Minibinder variants against a Streptomyces aminoglycoside phosphotransferase family protein

The target was an aminoglycoside phosphotransferase family protein from Streptomyces.

Target sequence: MTVRGEGDGGGGGVFEAATGDGPPLPPADAEQRSREVRTALDGLLQIRRLTLGRGGDPKAVPADWERRQPVRAVALALESGGITPSSVDAAGARASTGYRVRAGERPGTAVVEWLGPPGSGAAREEAETLGACVPVLARLGWDALLYKGPRGRRFLEVEPTEPTGPA

Starting binder sequence: SLGLNAEQLEEALEKVKKIDPALAMAFISELVELVAAAPGSDDVERMKEALKEALRYQAENFPQFREAVEELLKMLG

The predicted pose of the binder on its target:
Amino acid sequence: MTVRGEGDGGGGGVFEAATGDGPPLPPADAEQRSREVRTALDGLLQIRRLTLGRGGDPKAVPADWERRQPVRAVALALESGGITPSSVDAAGARASTGYRVRAGERPGTAVVEWLGPPGSGAAREEAETLGACVPVLARLGWDALLYKGPRGRRFLEVEPTEPTGPA
Amino acid sequence: SLGLNAEQLEEALEKVKKIDPALAMAFISELVELVAAAPGSDDVERMKEALKEALRYQAENFPQFREAVEELLKMLG
């Protein structure tokens, strides 16, 4: 299911969340990607309203179906907030600096890392950049806490926000 | 338990085509479970047909979902 981004605006392609393990985004595609991300976020929020019930703020809590795909949902939230995903090249080597989202240990949870190529300075940036991810995630119903791993690498543990009471 | 009518479901299934297909599949699967358990009605039958169309779209465009789609179609009858 390959996205075809070329042509006179005919994008027949499929939107996929950028988890940080995909190929680099060509700079010429940046504006189109931004529009696709906005369209995907708007669609997700409209669908959330159907599954969160009446009167609720669709941004306050992720839907149950998102909890079955937390990596994709968290990646969309980060990219929609302007946070750049990391990437890998065809050989699997880290190709650009940015977020990377992987599944957490418990269902519905995710881990966000800040990764880049060797020598890129990602380790120096990670505390500030992961810190900036926290409010971006919170606006869309994802609670994130910053942790430091045994080798000094920082990461976020992300979980859905609990509902605040009966509707 | 459903909380929506067939028109609302059909609108949601058009919007779901714009989001990540794994997220879309999770949403469709949740709706199939709810609709398959619902008491029969003309509205429910319309919902089932819309879900079958959405499931076929997923299988045609995303081969990794073909097995899951086949199971969900069985639930709808």
């Amino acid at each position: 299911m390959t996205v075809r981004g070329e042509g006179d605006g005919g994008g027949g392609g499929v939107f996929e969340a950028a988890t940080g393990d995909g190929p680099p985004l060509p700079p010429a595609d940046a504006e189109q990607r931004s529009r696709e991300v906005r369209t995907a976020l708007d669609g997700l929020l409209q669908i959330r309203r159907l599954t969160l019930g009446r009167g609720g703020d669709p941004k306050a809590v992720p839907a149950d179906w998102e909890r079955r795909q937390p990596v994709r949902a968290v990646a969309l939230a980060l990219e929609s907030g302007g946070i750049t995903p990391s990437s890998v090249d065809a050989a699997g080597a880290r190709a650009s600096t940015g977020y990377r989202v992987r599944a957490g240990e418990r269902p519905g949870t995710a881990v966000v890392e800040w990764l880049g190529p060797p020598g890129s300075g990602a380790a120096r940036e990670e505390a500030e950049t992961l810190g900036a991810c926290v409010p971006v995630l919170a606006r869309l119903g994802w609670d994130a806490l910053l942790y430091k791993g045994p080798r000094g690498r920082r990461f976020l543990e992300v979980e859905p926000t609990e509902p605040t009471g009966p509707a | 338990s459903l909380g929506l009518n067939a028109e609302q479901l059909e609108e949601a299934l058009e919007k779901v085509k714009k989001i990540d297909p794994a997220l879309a599949m999770a949403f469709i699967s949740e709706l199939v479970e709810l609709v398959a358990a619902a008491p029969g009605s003309d509205d429910v039958e319309r919902m089932k047909e819309a879900l079958k169309e959405a499931l076929r779209y997923q299988a045609e465009n995303f081969p990794q979902f073909r097995e899951a789609v086949e199971e969900l179609l069985k639930m709808l009858g």

All structures and effects on binding described here were computed, not measured.

The first step combined G3Y and I19E. The binder's Gly3 had no steady target contact, while its loop residue Ile19 rested against the target's Ala40, Gly43, Leu44 and Trp65. The pair was predicted to impair binding severely and was dropped. Tyr3 reached target Thr51, and Glu19 kept Ala40 and hydrogen-bonded to the Leu44 backbone but lost Gly43 and Trp65. Placing a charge in this nonpolar patch was the likely cost, although neither change was tested alone.

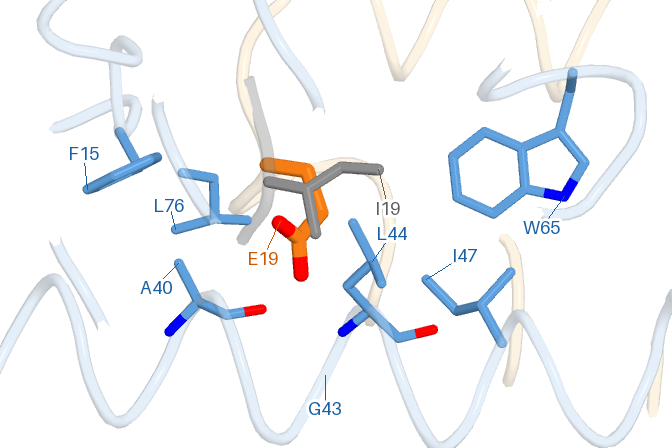
I19E, with the old side chain in gray, the new one in orange and target residues, including Ala40, Leu44 and Trp65, in blue. Each close-up shows one of several predicted models, with close polar atoms joined by dashes; the text counts only contacts that most of the models share.

Step 2 made L4K and P21I in the starting design, where Leu4 grazed target Leu50 and Pro21, in helix 2, touched target Glu16. Predicted binding was about the same, and neither change was kept. Lys4 found no steady partner, while Ile21 retained Glu16 and added a backbone-to-backbone hydrogen bond with target Phe15, to no evident net benefit.

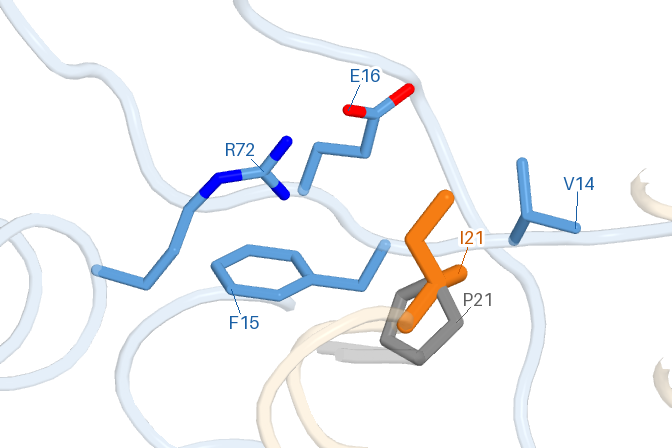
P21I beside target Val14, Phe15 and Glu16.

Step 3 paired G3N, in the N-terminal loop, with A68E, in helix 4. Neither original residue had a steady target contact. The predicted effect was positive, and this became the best design so far. Asn3 only brushed target Leu50, and Glu68 stayed off the interface. Binder Leu4 now settled against Leu50, while Ile19 lost target Trp65. A better-seated loop may have contributed, but the contacts did not show which change mattered.

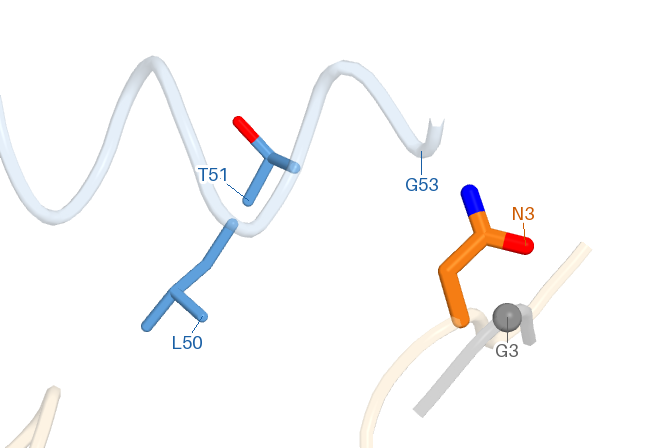
G3N near target Leu50, Thr51 and Gly53.

Step 4 added L4F and E60R to that design. Leu4 lay against target Leu50, and Glu60, in helix 3, had no steady partner. The pair was expected to make little difference and was not retained. Phe4 still met Leu50 and Arg60 remained free, suggesting that a larger hydrophobic group at position 4 had little to add.

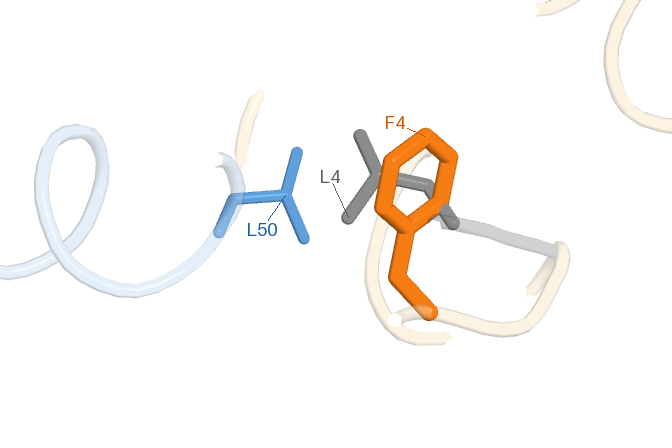
L4F next to target Leu50.

Step 5 made two changes in helix 2, L23S and E30N. Leu23 sat among the target's Trp65, Glu66, Gln69, Arg72 and Ala73, and Glu30 touched Trp65 near the like-charged target Asp64. The variant was expected to be a far weaker binder and was discarded. It could not be placed on the target reliably, so its contacts were unknown. A small polar serine plausibly failed to fill the leucine's space, though E30N may have shared the blame.

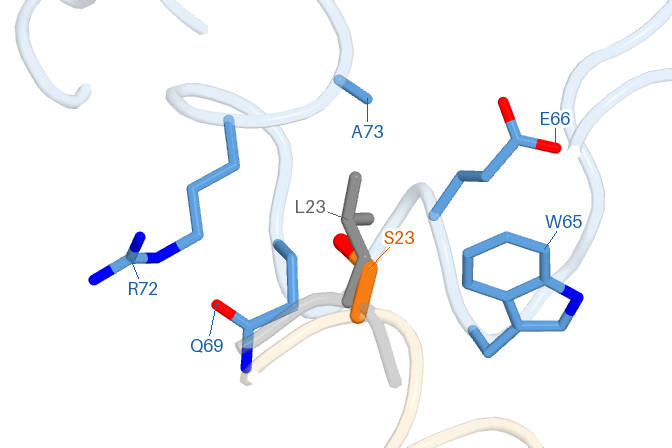
L23S with target Trp65, Glu66, Gln69, Arg72 and Ala73.

Step 6 was K15Q, in helix 1, where the lysine touched target Gly43 and Gln46. This change was predicted to improve binding and was carried forward. Gln15 kept both contacts and added target Ile47, while binder Glu11 gained a hydrogen bond to Gln46 and contact with target Leu50. A few other contacts were lost, but the shorter, uncharged side chain may have let the two helices fit together better.

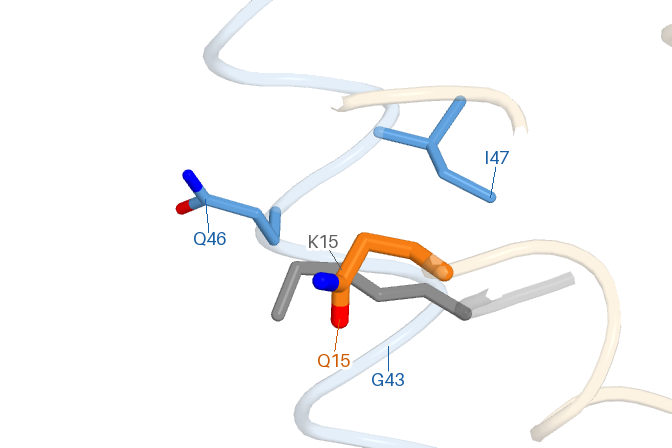
K15Q facing target Gly43, Gln46 and Ile47.

Step 7 combined D20E and E30L. The loop residue Asp20 formed a salt bridge with target Arg72 and a hydrogen bond to the backbone of target Ala17. Glu30, still near Asp64, lay against target Trp65 and hydrogen-bonded to its backbone. The predicted effect was strongly negative, and both changes were rejected. Glu20 preserved the salt bridge and Leu30 touched target Trp65 and Arg68, but both hydrogen bonds were gone. Losing either could have mattered: glutamate was probably too long for the first, and a leucine side chain cannot make the second.

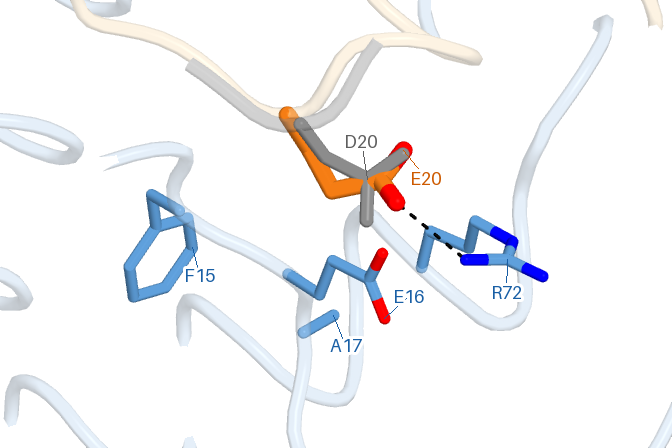
D20E among target Phe15, Glu16, Ala17 and Arg72.

Step 8 tried N5T and Q15E. The loop residue Asn5 had no steady partner, and Gln15 touched target Gly43, Gln46 and Ile47. Predicted binding hardly moved, so the best design so far stood. Thr5 stayed free, and Glu15 held on to Gln46 and Ile47. This suggested that shape, or the absence of a positive charge, counted for more at position 15 than the amide itself.

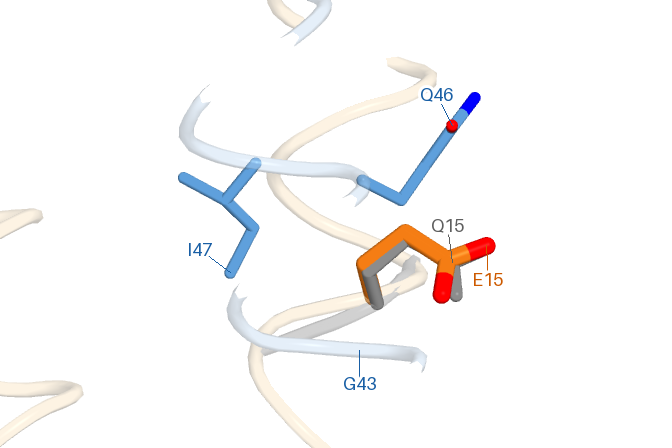
Q15E alongside target Gly43, Gln46 and Ile47.

Step 9, K48I, replaced a helix 3 lysine that lay off the interface. It was expected neither to help nor to hurt and was left out. Ile48 made no steady target contact either, which probably explained the indifference.

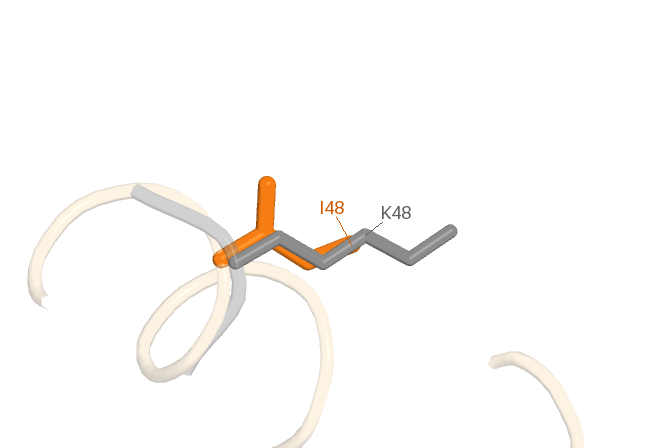
K48I, with no target residue close enough to be drawn.

Step 10, L31Q, replaced a helix 2 leucine that had no steady target contact. It was predicted to boost binding and joined the best design so far. Gln31 did not engage the target either, but binder Asn3 gained contact with target Thr51, and binder Leu4 and Gln8 with target Leu50. Some contacts disappeared, including Glu30's hydrogen bond to target Trp65. The benefit was presumably indirect, perhaps through a shift in how the binder's N-terminal end sat.

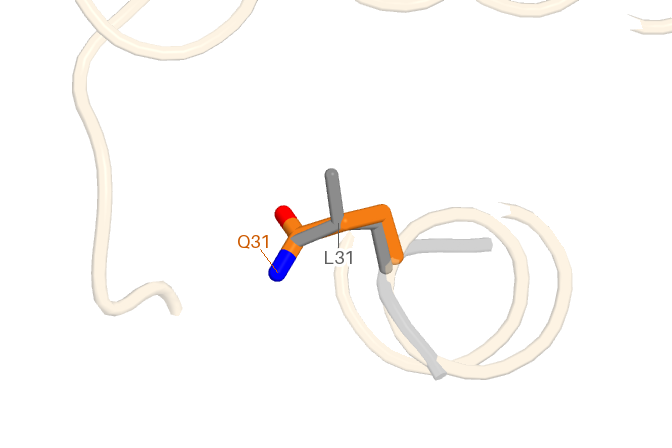
L31Q, with no target residue within drawing range.

Step 11 was F62A, at a loop residue that leaned on target Val14. The predicted effect was roughly neutral, and Phe62 stayed. Ala62 had no steady target contact, implying that the aromatic ring's contact contributed little.

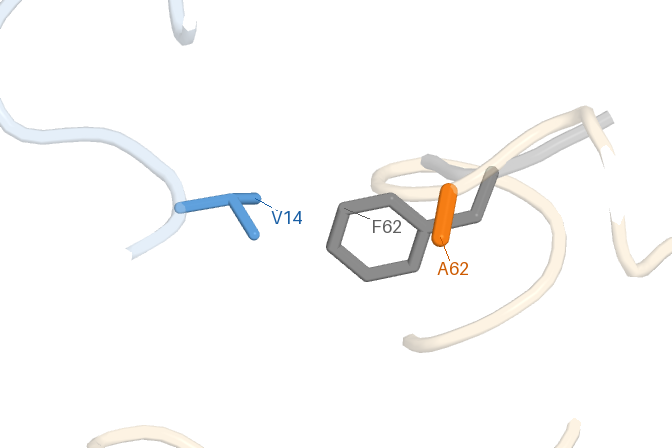
F62A near target Val14.

Step 12 tested N5T alone, with Asn5 again lacking a target partner. Binding was predicted to remain much as it was, and the change was not kept. Thr5 also stayed off the interface, in agreement with step 8.

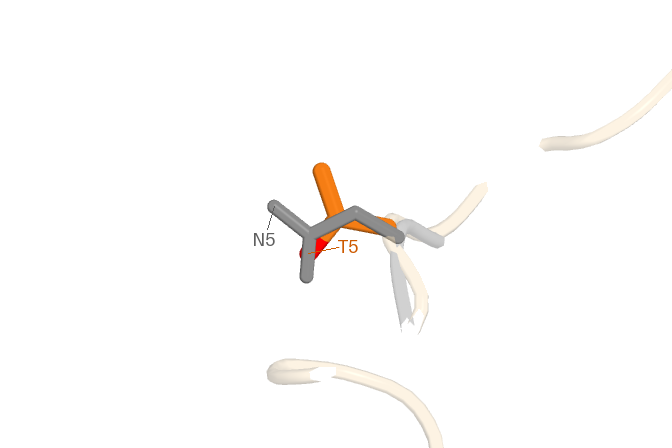
N5T, with no target residue near enough to show.

Step 13 made D20S, replacing the aspartate that hydrogen-bonded to target Ala17 and paired with target Arg72. The change was predicted to diminish binding and was dropped. Ser20 hydrogen-bonded to target Glu16 but lost both original interactions. Together with step 7, this suggested that aspartate suited the site in both charge and length.

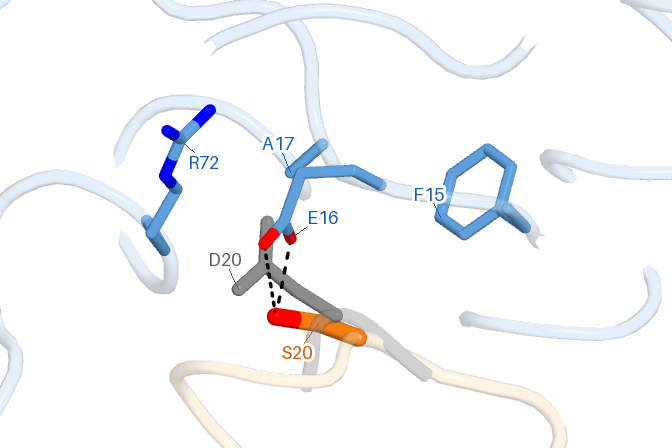
D20S with target Phe15, Glu16, Ala17 and Arg72.

Step 14 combined L4M and Q58M. Leu4 now touched target Leu50 and Thr51, while Gln58, in helix 3, had no steady partner. The variant was expected to be a comparable binder and was set aside. Met4 made the same contacts and Met58 made none, so position 4 appeared to accept several hydrophobic side chains.

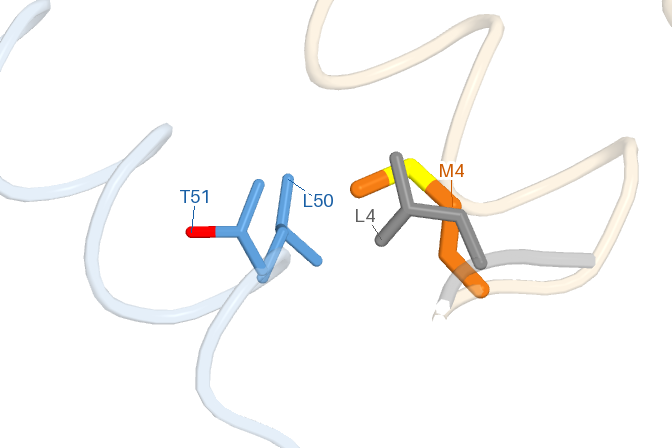
L4M beside target Leu50 and Thr51.

Step 15, N3S, altered the loop residue resting on target Thr51. No real change in binding was predicted, and Asn3 remained. The smaller Ser3 only skimmed Thr51, so close contact there was probably dispensable.

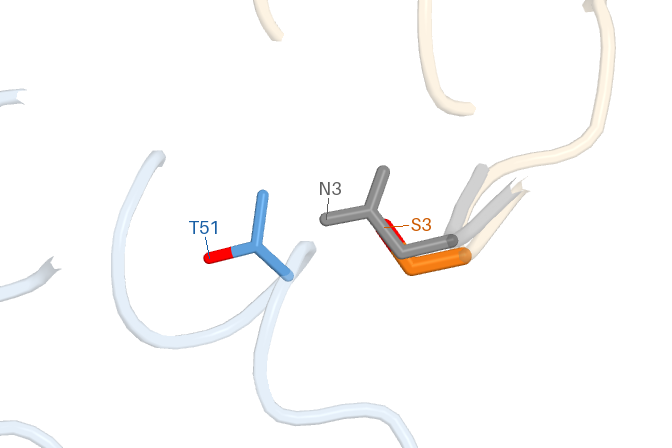
N3S next to target Thr51.

Step 16 was E33D, in helix 2, where Glu33 formed a salt bridge with target Arg68. Its predicted effect was negligible, and it was not adopted. The shorter Asp33 lost the bridge, which may have been worth little because water competes well for charges at an interface's edge.

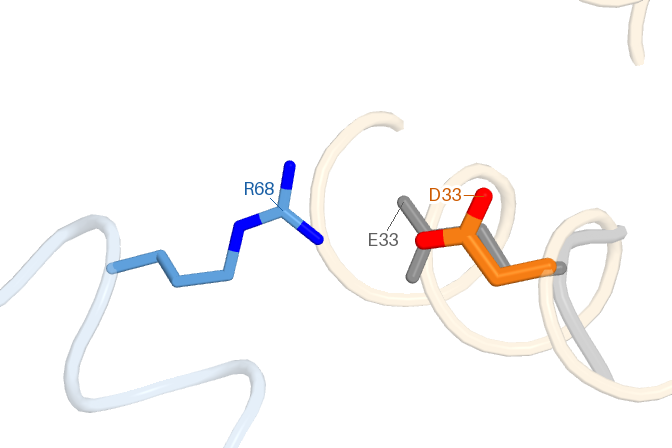
E33D opposite target Arg68.

Step 17 introduced A22S at a helix 2 alanine touching target Gln69. The variant was expected to bind about equally well, and Ala22 was retained. Ser22 kept the Gln69 contact, suggesting that there was room for a hydroxyl but no particular use for one.

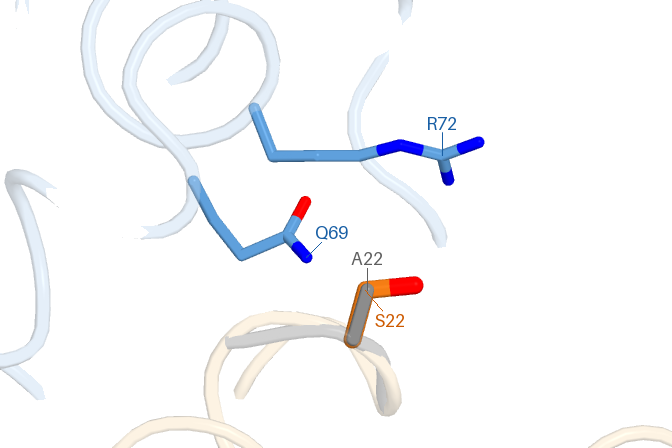
A22S near target Gln69 and Arg72.

Step 18 made Q8E in helix 1, where Gln8 lay against target Leu50. Predicted binding stayed level, and the change was not taken up. Glu8 touched Leu50 too, probably because the two side chains are so alike in shape.

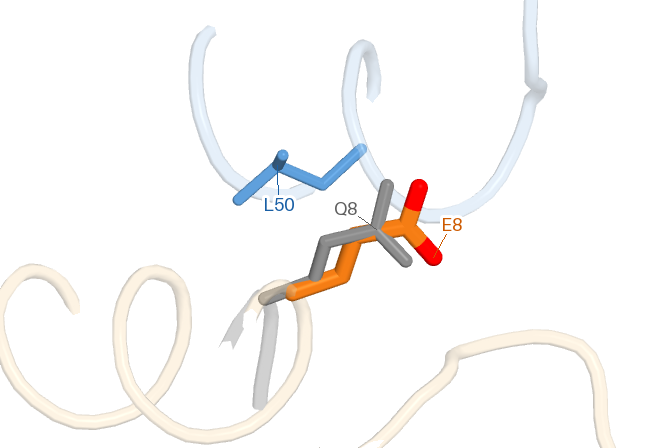
Q8E alongside target Leu50.

The best design overall was the one from step 10, carrying G3N, K15Q, L31Q and A68E. It was expected to be a far stronger binder than the start, and its interface was modelled with confidence.

Final binder sequence: SLNLNAEQLEEALEQVKKIDPALAMAFISEQVELVAAAPGSDDVERMKEALKEALRYQAENFPQFREEVEELLKMLG

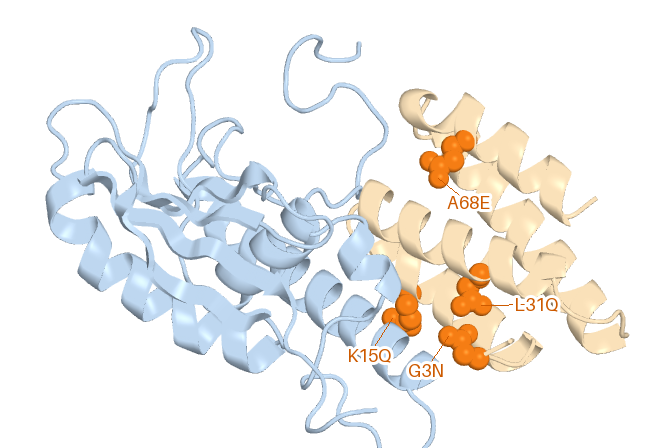
The whole final complex, with the target in pale blue, the binder in pale orange and the side chains that differ from the start as orange spheres.

The predictions favored a binder with a hydrophobic center: Ile19 against target Ala40, Leu44 and Trp65, Leu23 between target Trp65 and Ala73, and Phe27, which was never varied, against target Ile47 and Trp65. Beside this center they favored aspartate at binder position 20, reaching both Arg72 and the Ala17 backbone of the target. Position 15 did better with glutamine than lysine and appeared to accept glutamate, and position 31 did better with glutamine than leucine despite making no direct contact. Asn3 and Glu68 were favored as a pair.

Binder positions 3, 4, 5, 8, 21, 22, 33, 48, 58, 60 and 62 each tolerated at least one substitution with little predicted effect. The clearest single change to avoid was serine in place of Asp20. The predictions also argued against a charge at position 19, a longer acid at 20, a small polar residue at 23 and the replacement of Glu30, although each of these was seen only alongside another change.